The starting design is an antibody Fv set against a bacterial peptidase A2 domain-containing protein.

Target: MTKILYTIDRQSGVGMPLVDLKLSKGPKGLTVSALVDSGASLNILPMDVGLELGLVWEEQNYVIDLGGMLQGVQAYGVVLEAQIGDSPPTHLAFAWVNRPSSQIRTLLGQVNFFQEYDVYFYGSEQAFEIKPKSA

Starting design: VH: EVKLVESGGGLVKPGGSLKLSCAASGFIFSSYTMSWVRQTADKRLEWVASIFEGGFKSYSGSVKGRFTISRDIARNILYLQMSSLRSEDTAMYYCARSEGFGLIFDHWGQGTLVTVSS VL: DVVVTQTPLSLPVSLGDQASISCRSSEVLVTSSGRSYIEWYLQKPGQSPKLLIYKVSNRFPGVPDRFSGSGSGTDFTLKISRVEAEDLGVYYCFDGFILPPKFGGGTKLEIK

The predicted pose of the binder on its target:
């Protein structure tokens, strides 16, 4: 993959490593702006994003007990097809959380994004690069 | 040598509580995902719960709100606190070790039997 | 909901036969490297399960090379080229990348 320029947050002026992430589940799909966050323990999916993909909150059978700042937030594990740029689609697992996208961003974290991809941050260039790990 | 030894099983009435333990040795306990897997009398296996290296926990929906997985890293002990037990929770409970999200169970204990019966 | 289906439920054999056990997951899930999380376990009578094959086709250390795993997509197979008496027991496949992760229903390998 090629280098991706940071996205400048208008209010703070801070550059953020955001990537367009094409998510799908069966016939339903959408693209979200996902934050690549090495400090996050899990990939995070907001409530409304999962609903748009056709996920049903009441039918989930994989409960996640979140810690830290999200302690007490209800979450379920879900698996989605994910595609970054023109790379082949793969599957990523997300903690689907009971918080809307107005309050929490889609995150790519240690489990399992960083387990599957290497990420290179170039602070002086305000850019980053994502590469699938070899087997 | 990796060794996992479960204990704390027994007979309990429906609605009761029980705490299982798994003593671990022969590896760096905090570096692995630890899980509970149960086997019912018909020999079916069911994943129950996991605690990951980063400390987050996951549970089967079948035990939602009733079971709590935890660990004591200093003593190398994995726990399963079970409450609101039902007859369908009757099973042999195994402690298992794996790495990462995929849950490749490379070592298992001998199991501890839980019987929920009135 | 994702289902892991294992066939046959019982597999009677003579010693020295080939044996083949099928595992089907209702969803196709792949990692960024294109591999699946399908494991095979053997539970001998009176013992806990033991890992034979991980990630479809990799033999766990100490597993004889008469055991082989294969498959892709939704369909996975464990083969035993020549069954020995120590191979008898119940075989389970496991899909660790579906949520919740699930075992197949088991295949009892037994003597005719």

The outcomes and structures here come from computer modelling, so real binding may differ. Numbering runs sequentially along each chain. Antibody residues are marked heavy or light; all others are the target's.

Heavy CDR-H2 lies along a target strand, with heavy Lys57 and Tyr59 hydrogen-bonding backbone to backbone with Asp65 and Val63. Both chains surround Tyr62, while light CDR-L1 reaches across Val79 and His91 to the helical Glu116. Each trial makes swaps in the incumbent, the best design so far, and is compared with it.

Q: What do heavy Tyr59Gly and light Arg35Lys do?

A: Predicted affinity is far lower, and no reliable pose emerges. Heavy Tyr59 rests against Val63, and light Arg35 only grazes Ala135. Glycine removes the ring and may loosen the backbone pairing, but either swap could be responsible.

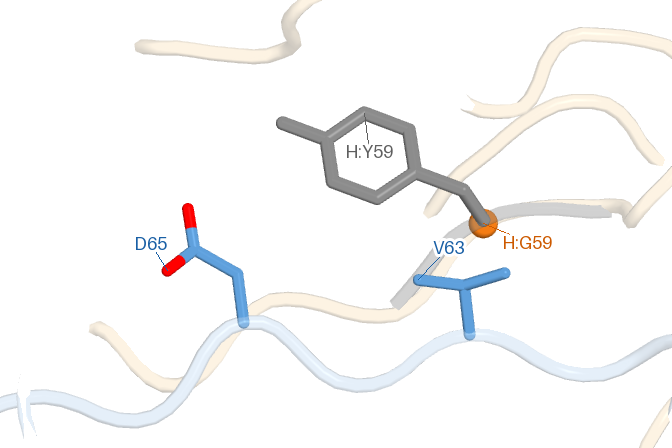
Heavy Tyr59Gly overlaid on the earlier pose near Val63 and Asp65, with the old side chain gray, the new orange and the target blue. Here and below, any dashes link polar atoms that lie close in one sampled model; the description keeps to bonds found in a majority of the models.

Q: What about light Arg35Lys with light Tyr37Asp?

A: Again predicted affinity is far lower, with no dependable pose. These CDR-L1 residues only brush Ala135 and Glu116, respectively. Aspartate might repel Glu116, though the swap shared with the previous trial is also suspect.

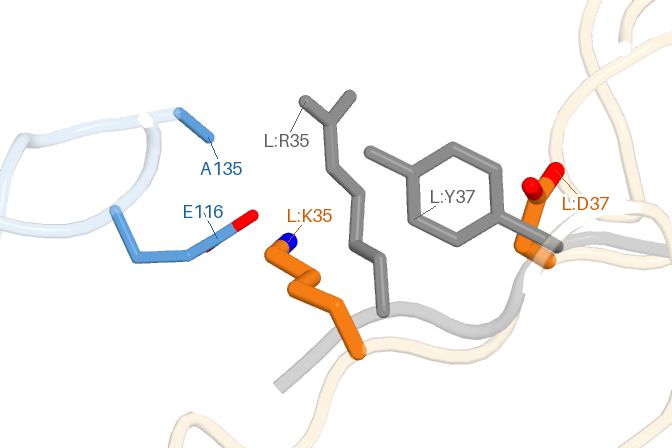
Light Tyr37Asp and Arg35Lys overlaid on the earlier pose, beside Glu116 and Ala135.

Q: How does light Leu29Phe fare?

A: Predicted affinity is higher, making this the incumbent. Like leucine, phenylalanine sits against Val79 and His91. Its broad ring probably covers this patch of strand more fully.

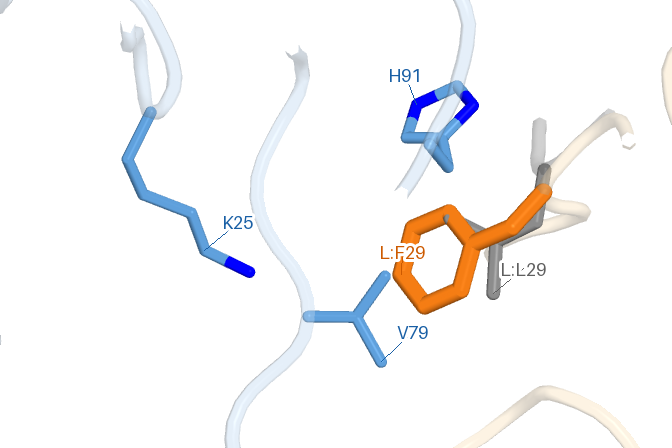
Light Leu29Phe with Lys25, Val79 and His91.

Q: What follows from light Pro101Tyr, in CDR-L3?

A: The variant has far lower predicted affinity. Proline nestles against Tyr62, whereas tyrosine finds no stable contact. The pose shifts, separating heavy Ser58 from Tyr62 and heavy Phe101 from Ala93. The compact, rigid proline likely shapes the loop to fit here.

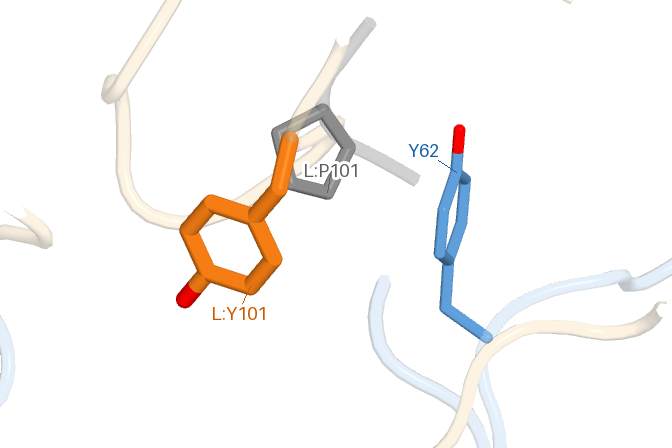
Light Pro101Tyr beside Tyr62.

Q: What happens with heavy Phe52Tyr and light Ser33Lys?

A: Predicted affinity comes out lower. In CDR-H2, the added hydroxyl turns a glancing contact with Tyr62 into a hydrogen bond. Light residue 33 extends its reach from Ala135 to Lys133 and Ser134, where the two lysines may repel each other. This trial alone cannot separate the effects.

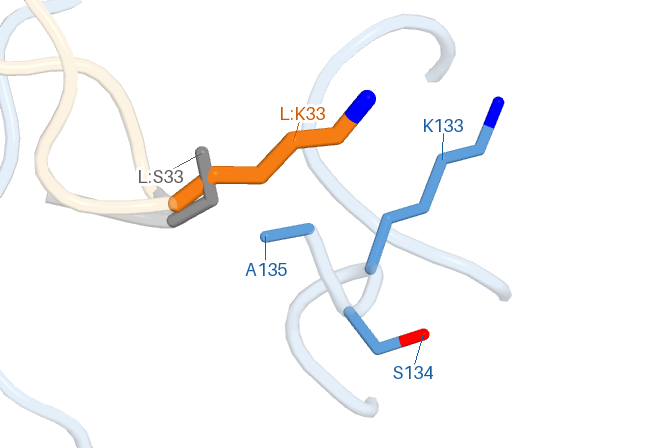
Light Ser33Lys beside Lys133, Ser134 and Ala135.

Q: And heavy Ser58Trp?

A: Predicted affinity is lower. Tryptophan leans on Tyr62 and Ile64 but gives up serine's hydrogen bond to Tyr62. Framework contacts go too: heavy Trp47 with Tyr62, and the hydrogen bonds from heavy Gly61 to Asn61 and heavy Lys64 to Tyr76. The bulky ring seems to crowd its neighbours off the target.

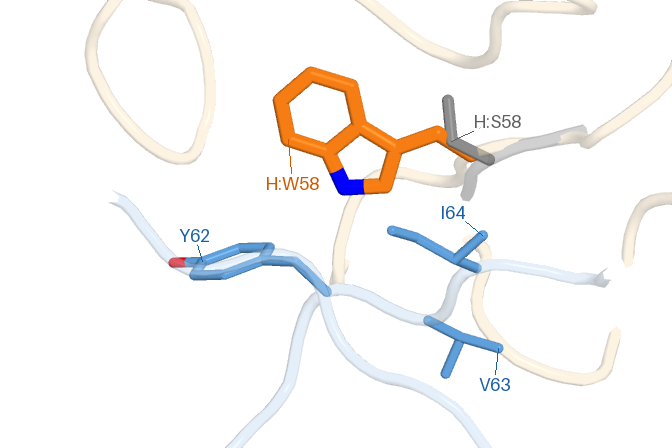
Heavy Ser58Trp with Tyr62, Val63 and Ile64.

Q: What does light Ser33Gly change?

A: Predicted affinity is about the same, so the incumbent stays. Serine's contact with Ala135 gives way to faint ones with Glu116, Lys133 and Ser134, suggesting that this side chain contributes little here.

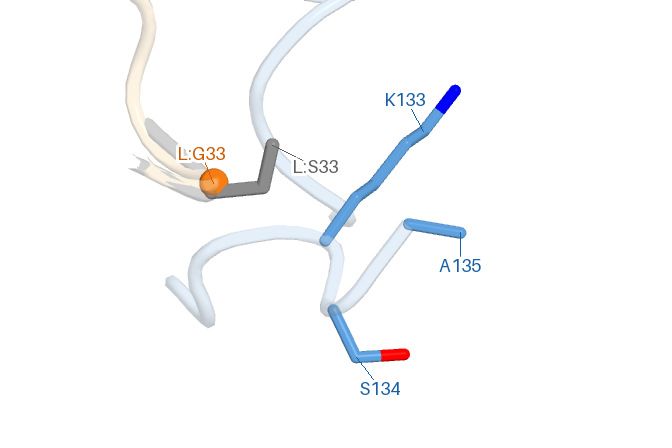
Light Ser33Gly near Lys133, Ser134 and Ala135.

Q: How do light Phe29Leu and light Arg35Ile fare together?

A: Predicted affinity falls far lower, and no trustworthy pose remains. Leucine merely restores the starting residue against Val79 and His91, which points to Arg35Ile for the lost pose. Every replacement of light Arg35 has accompanied such a loss, which its slight contact with Ala135 does not explain.

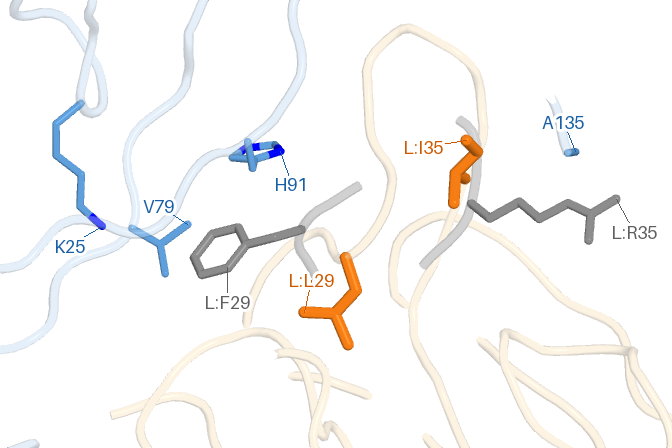
Light Phe29Leu and Arg35Ile overlaid on the earlier pose, with Lys25, Val79, His91 and Ala135.

Q: What does heavy Phe52Tyr do alone?

A: It leaves predicted affinity essentially unchanged and is not kept. The hydrogen bond to Tyr62 appears again, while heavy Phe101 leaves Ala93. This implicates light Ser33Lys in the earlier pair's decline.

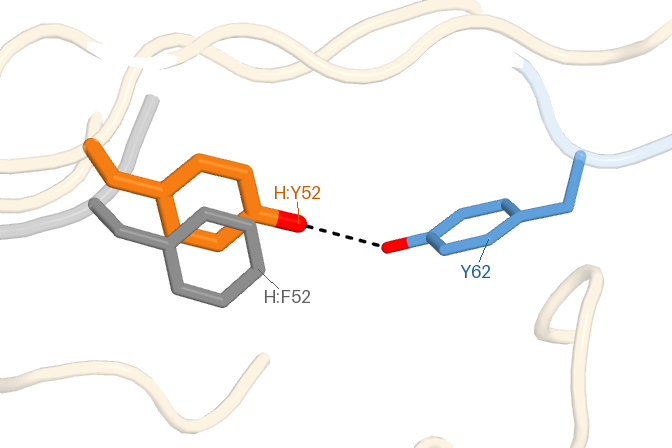
Heavy Phe52Tyr beside Tyr62.

Q: What comes of light Glu27Thr with light Pro100Met?

A: Predicted affinity holds level, and the incumbent stands. Light Glu27, by now only skimming Lys25, becomes a threonine without lasting contact. Methionine trades proline's contact with Asn61 for Tyr62, Val78 and Val79. Its CDR-L3 neighbours gain hydrophobic contacts, but heavy Ser58 loses Tyr62, so gains and losses may cancel.

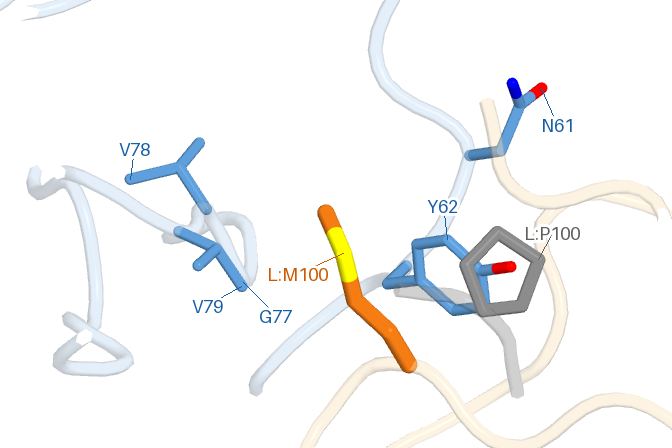
Light Pro100Met with Asn61, Tyr62, Gly77, Val78 and Val79.

Q: What about heavy Ser58Thr with light Ser32Ala?

A: The pair has higher predicted affinity and becomes the incumbent. Threonine keeps the hydrogen bond and packing with Tyr62 while adding only a methyl group. Alanine gives up serine's side-chain hydrogen bonds to Glu116 and its contact with Pro132, but stays against Glu116 and Tyr117 and gains Thr90. Light Ser33 now hydrogen-bonds to Glu116, perhaps compensating. Either swap could supply the gain.

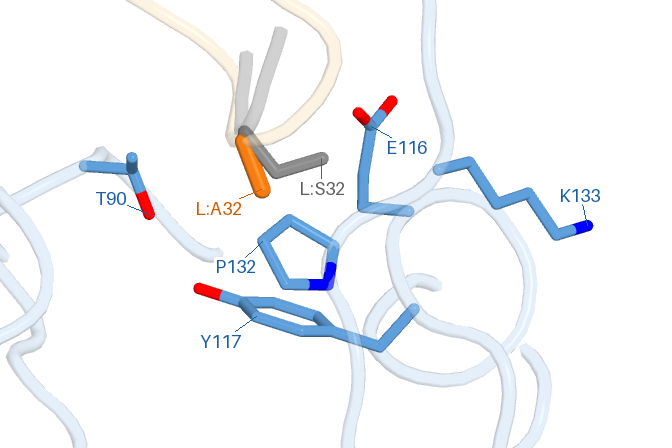
Light Ser32Ala among Thr90, Glu116, Tyr117, Pro132 and Lys133.

Q: How do heavy Phe56Val and light Phe29Trp compare?

A: Predicted affinity barely moves, and neither is kept. In CDR-H2, the smaller valine retains Leu42 but loses Ser41 and Val111, and heavy Thr58 loses its hydrogen bond to Tyr62. Tryptophan covers Val79 and His91 as phenylalanine does. Both swaps may be tolerated, or they may offset each other.

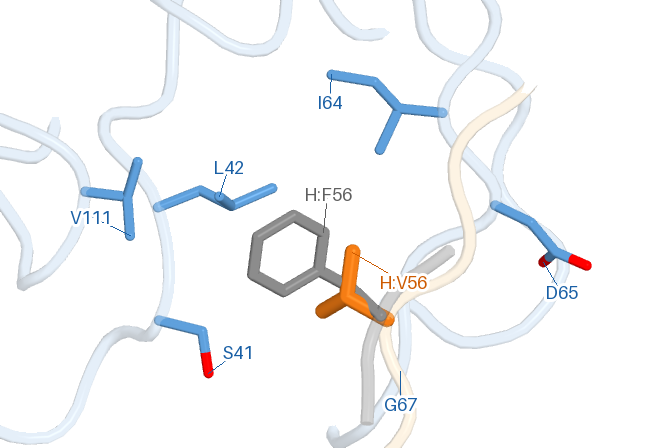
Heavy Phe56Val near Ser41, Leu42 and Val111.

Q: What is the effect of heavy Phe56Tyr?

A: Predicted affinity is much the same, so phenylalanine stays. Tyrosine keeps Ser41 and Leu42 but loses Val111, suggesting that this particular contact is dispensable.

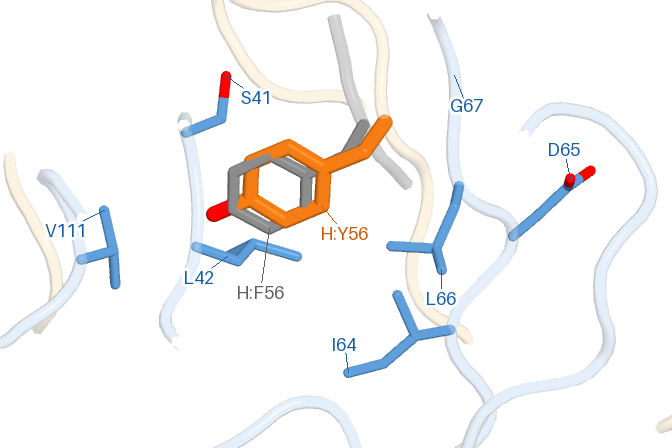
Heavy Phe56Tyr near Ser41, Leu42 and Val111.

Q: What do heavy Gly54Ala and heavy Gly102Tyr bring?

A: Predicted affinity is higher, and both are kept. Alanine, like glycine, hardly reaches Ser41. In CDR-H3, where glycine only grazes Gln115, tyrosine lies against Asn112 and Glu116 and hydrogen-bonds to both. Heavy Phe101 also regains Ala93. A ring with a polar tip suits this polar surface and is the likelier contributor, though neither swap is tested alone.

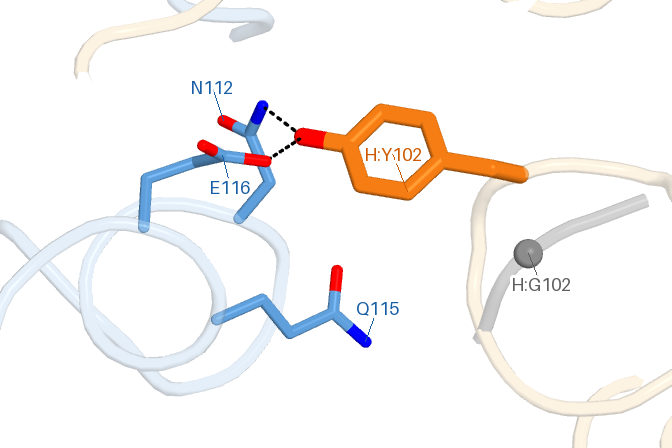
Heavy Gly102Tyr with Asn112, Gln115 and Glu116.

This design is the best overall, with a confidently modelled interface and far higher predicted affinity than the start. It carries heavy Gly54Ala, Ser58Thr and Gly102Tyr, and light Leu29Phe and Ser32Ala.

Final design: VH: EVKLVESGGGLVKPGGSLKLSCAASGFIFSSYTMSWVRQTADKRLEWVASIFEAGFKTYSGSVKGRFTISRDIARNILYLQMSSLRSEDTAMYYCARSEGFYLIFDHWGQGTLVTVSS VL: DVVVTQTPLSLPVSLGDQASISCRSSEVFVTASGRSYIEWYLQKPGQSPKLLIYKVSNRFPGVPDRFSGSGSGTDFTLKISRVEAEDLGVYYCFDGFILPPKFGGGTKLEIK

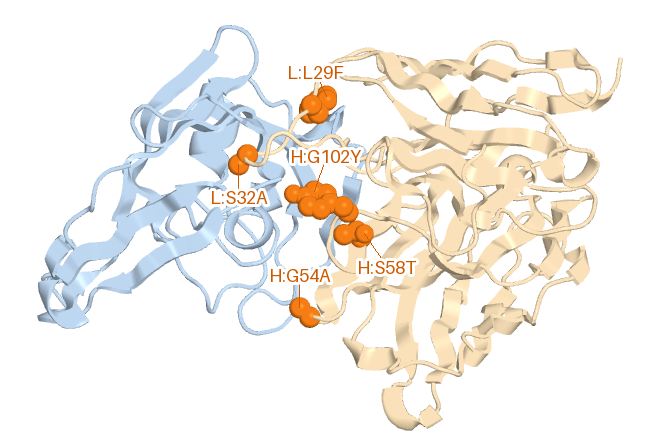
The final complex, with the target pale blue, the antibody pale orange and side chains that differ from the start as orange spheres.

For this target, the predictions favor backbone pairing from heavy Lys57 and Tyr59 to Asp65 and Val63, and a snug fit around Tyr62 from heavy Trp47, a small hydroxyl-bearing residue at heavy 58, light Leu99 and light Pro101. Val79 and His91 suit an aromatic ring at light 29, and Leu42 a hydrophobic or aromatic residue at heavy 56. Glu116 is best met by uncharged hydrogen-bond donors, here heavy Tyr102 and light Thr31, Ser33 and Tyr37, with a small residue alongside at light 32. The predictions argue against bulky rings at heavy 58 or light 101, lysine at light 33, and replacing light Arg35, which in the final model hydrogen-bonds to the backbone of Ala135.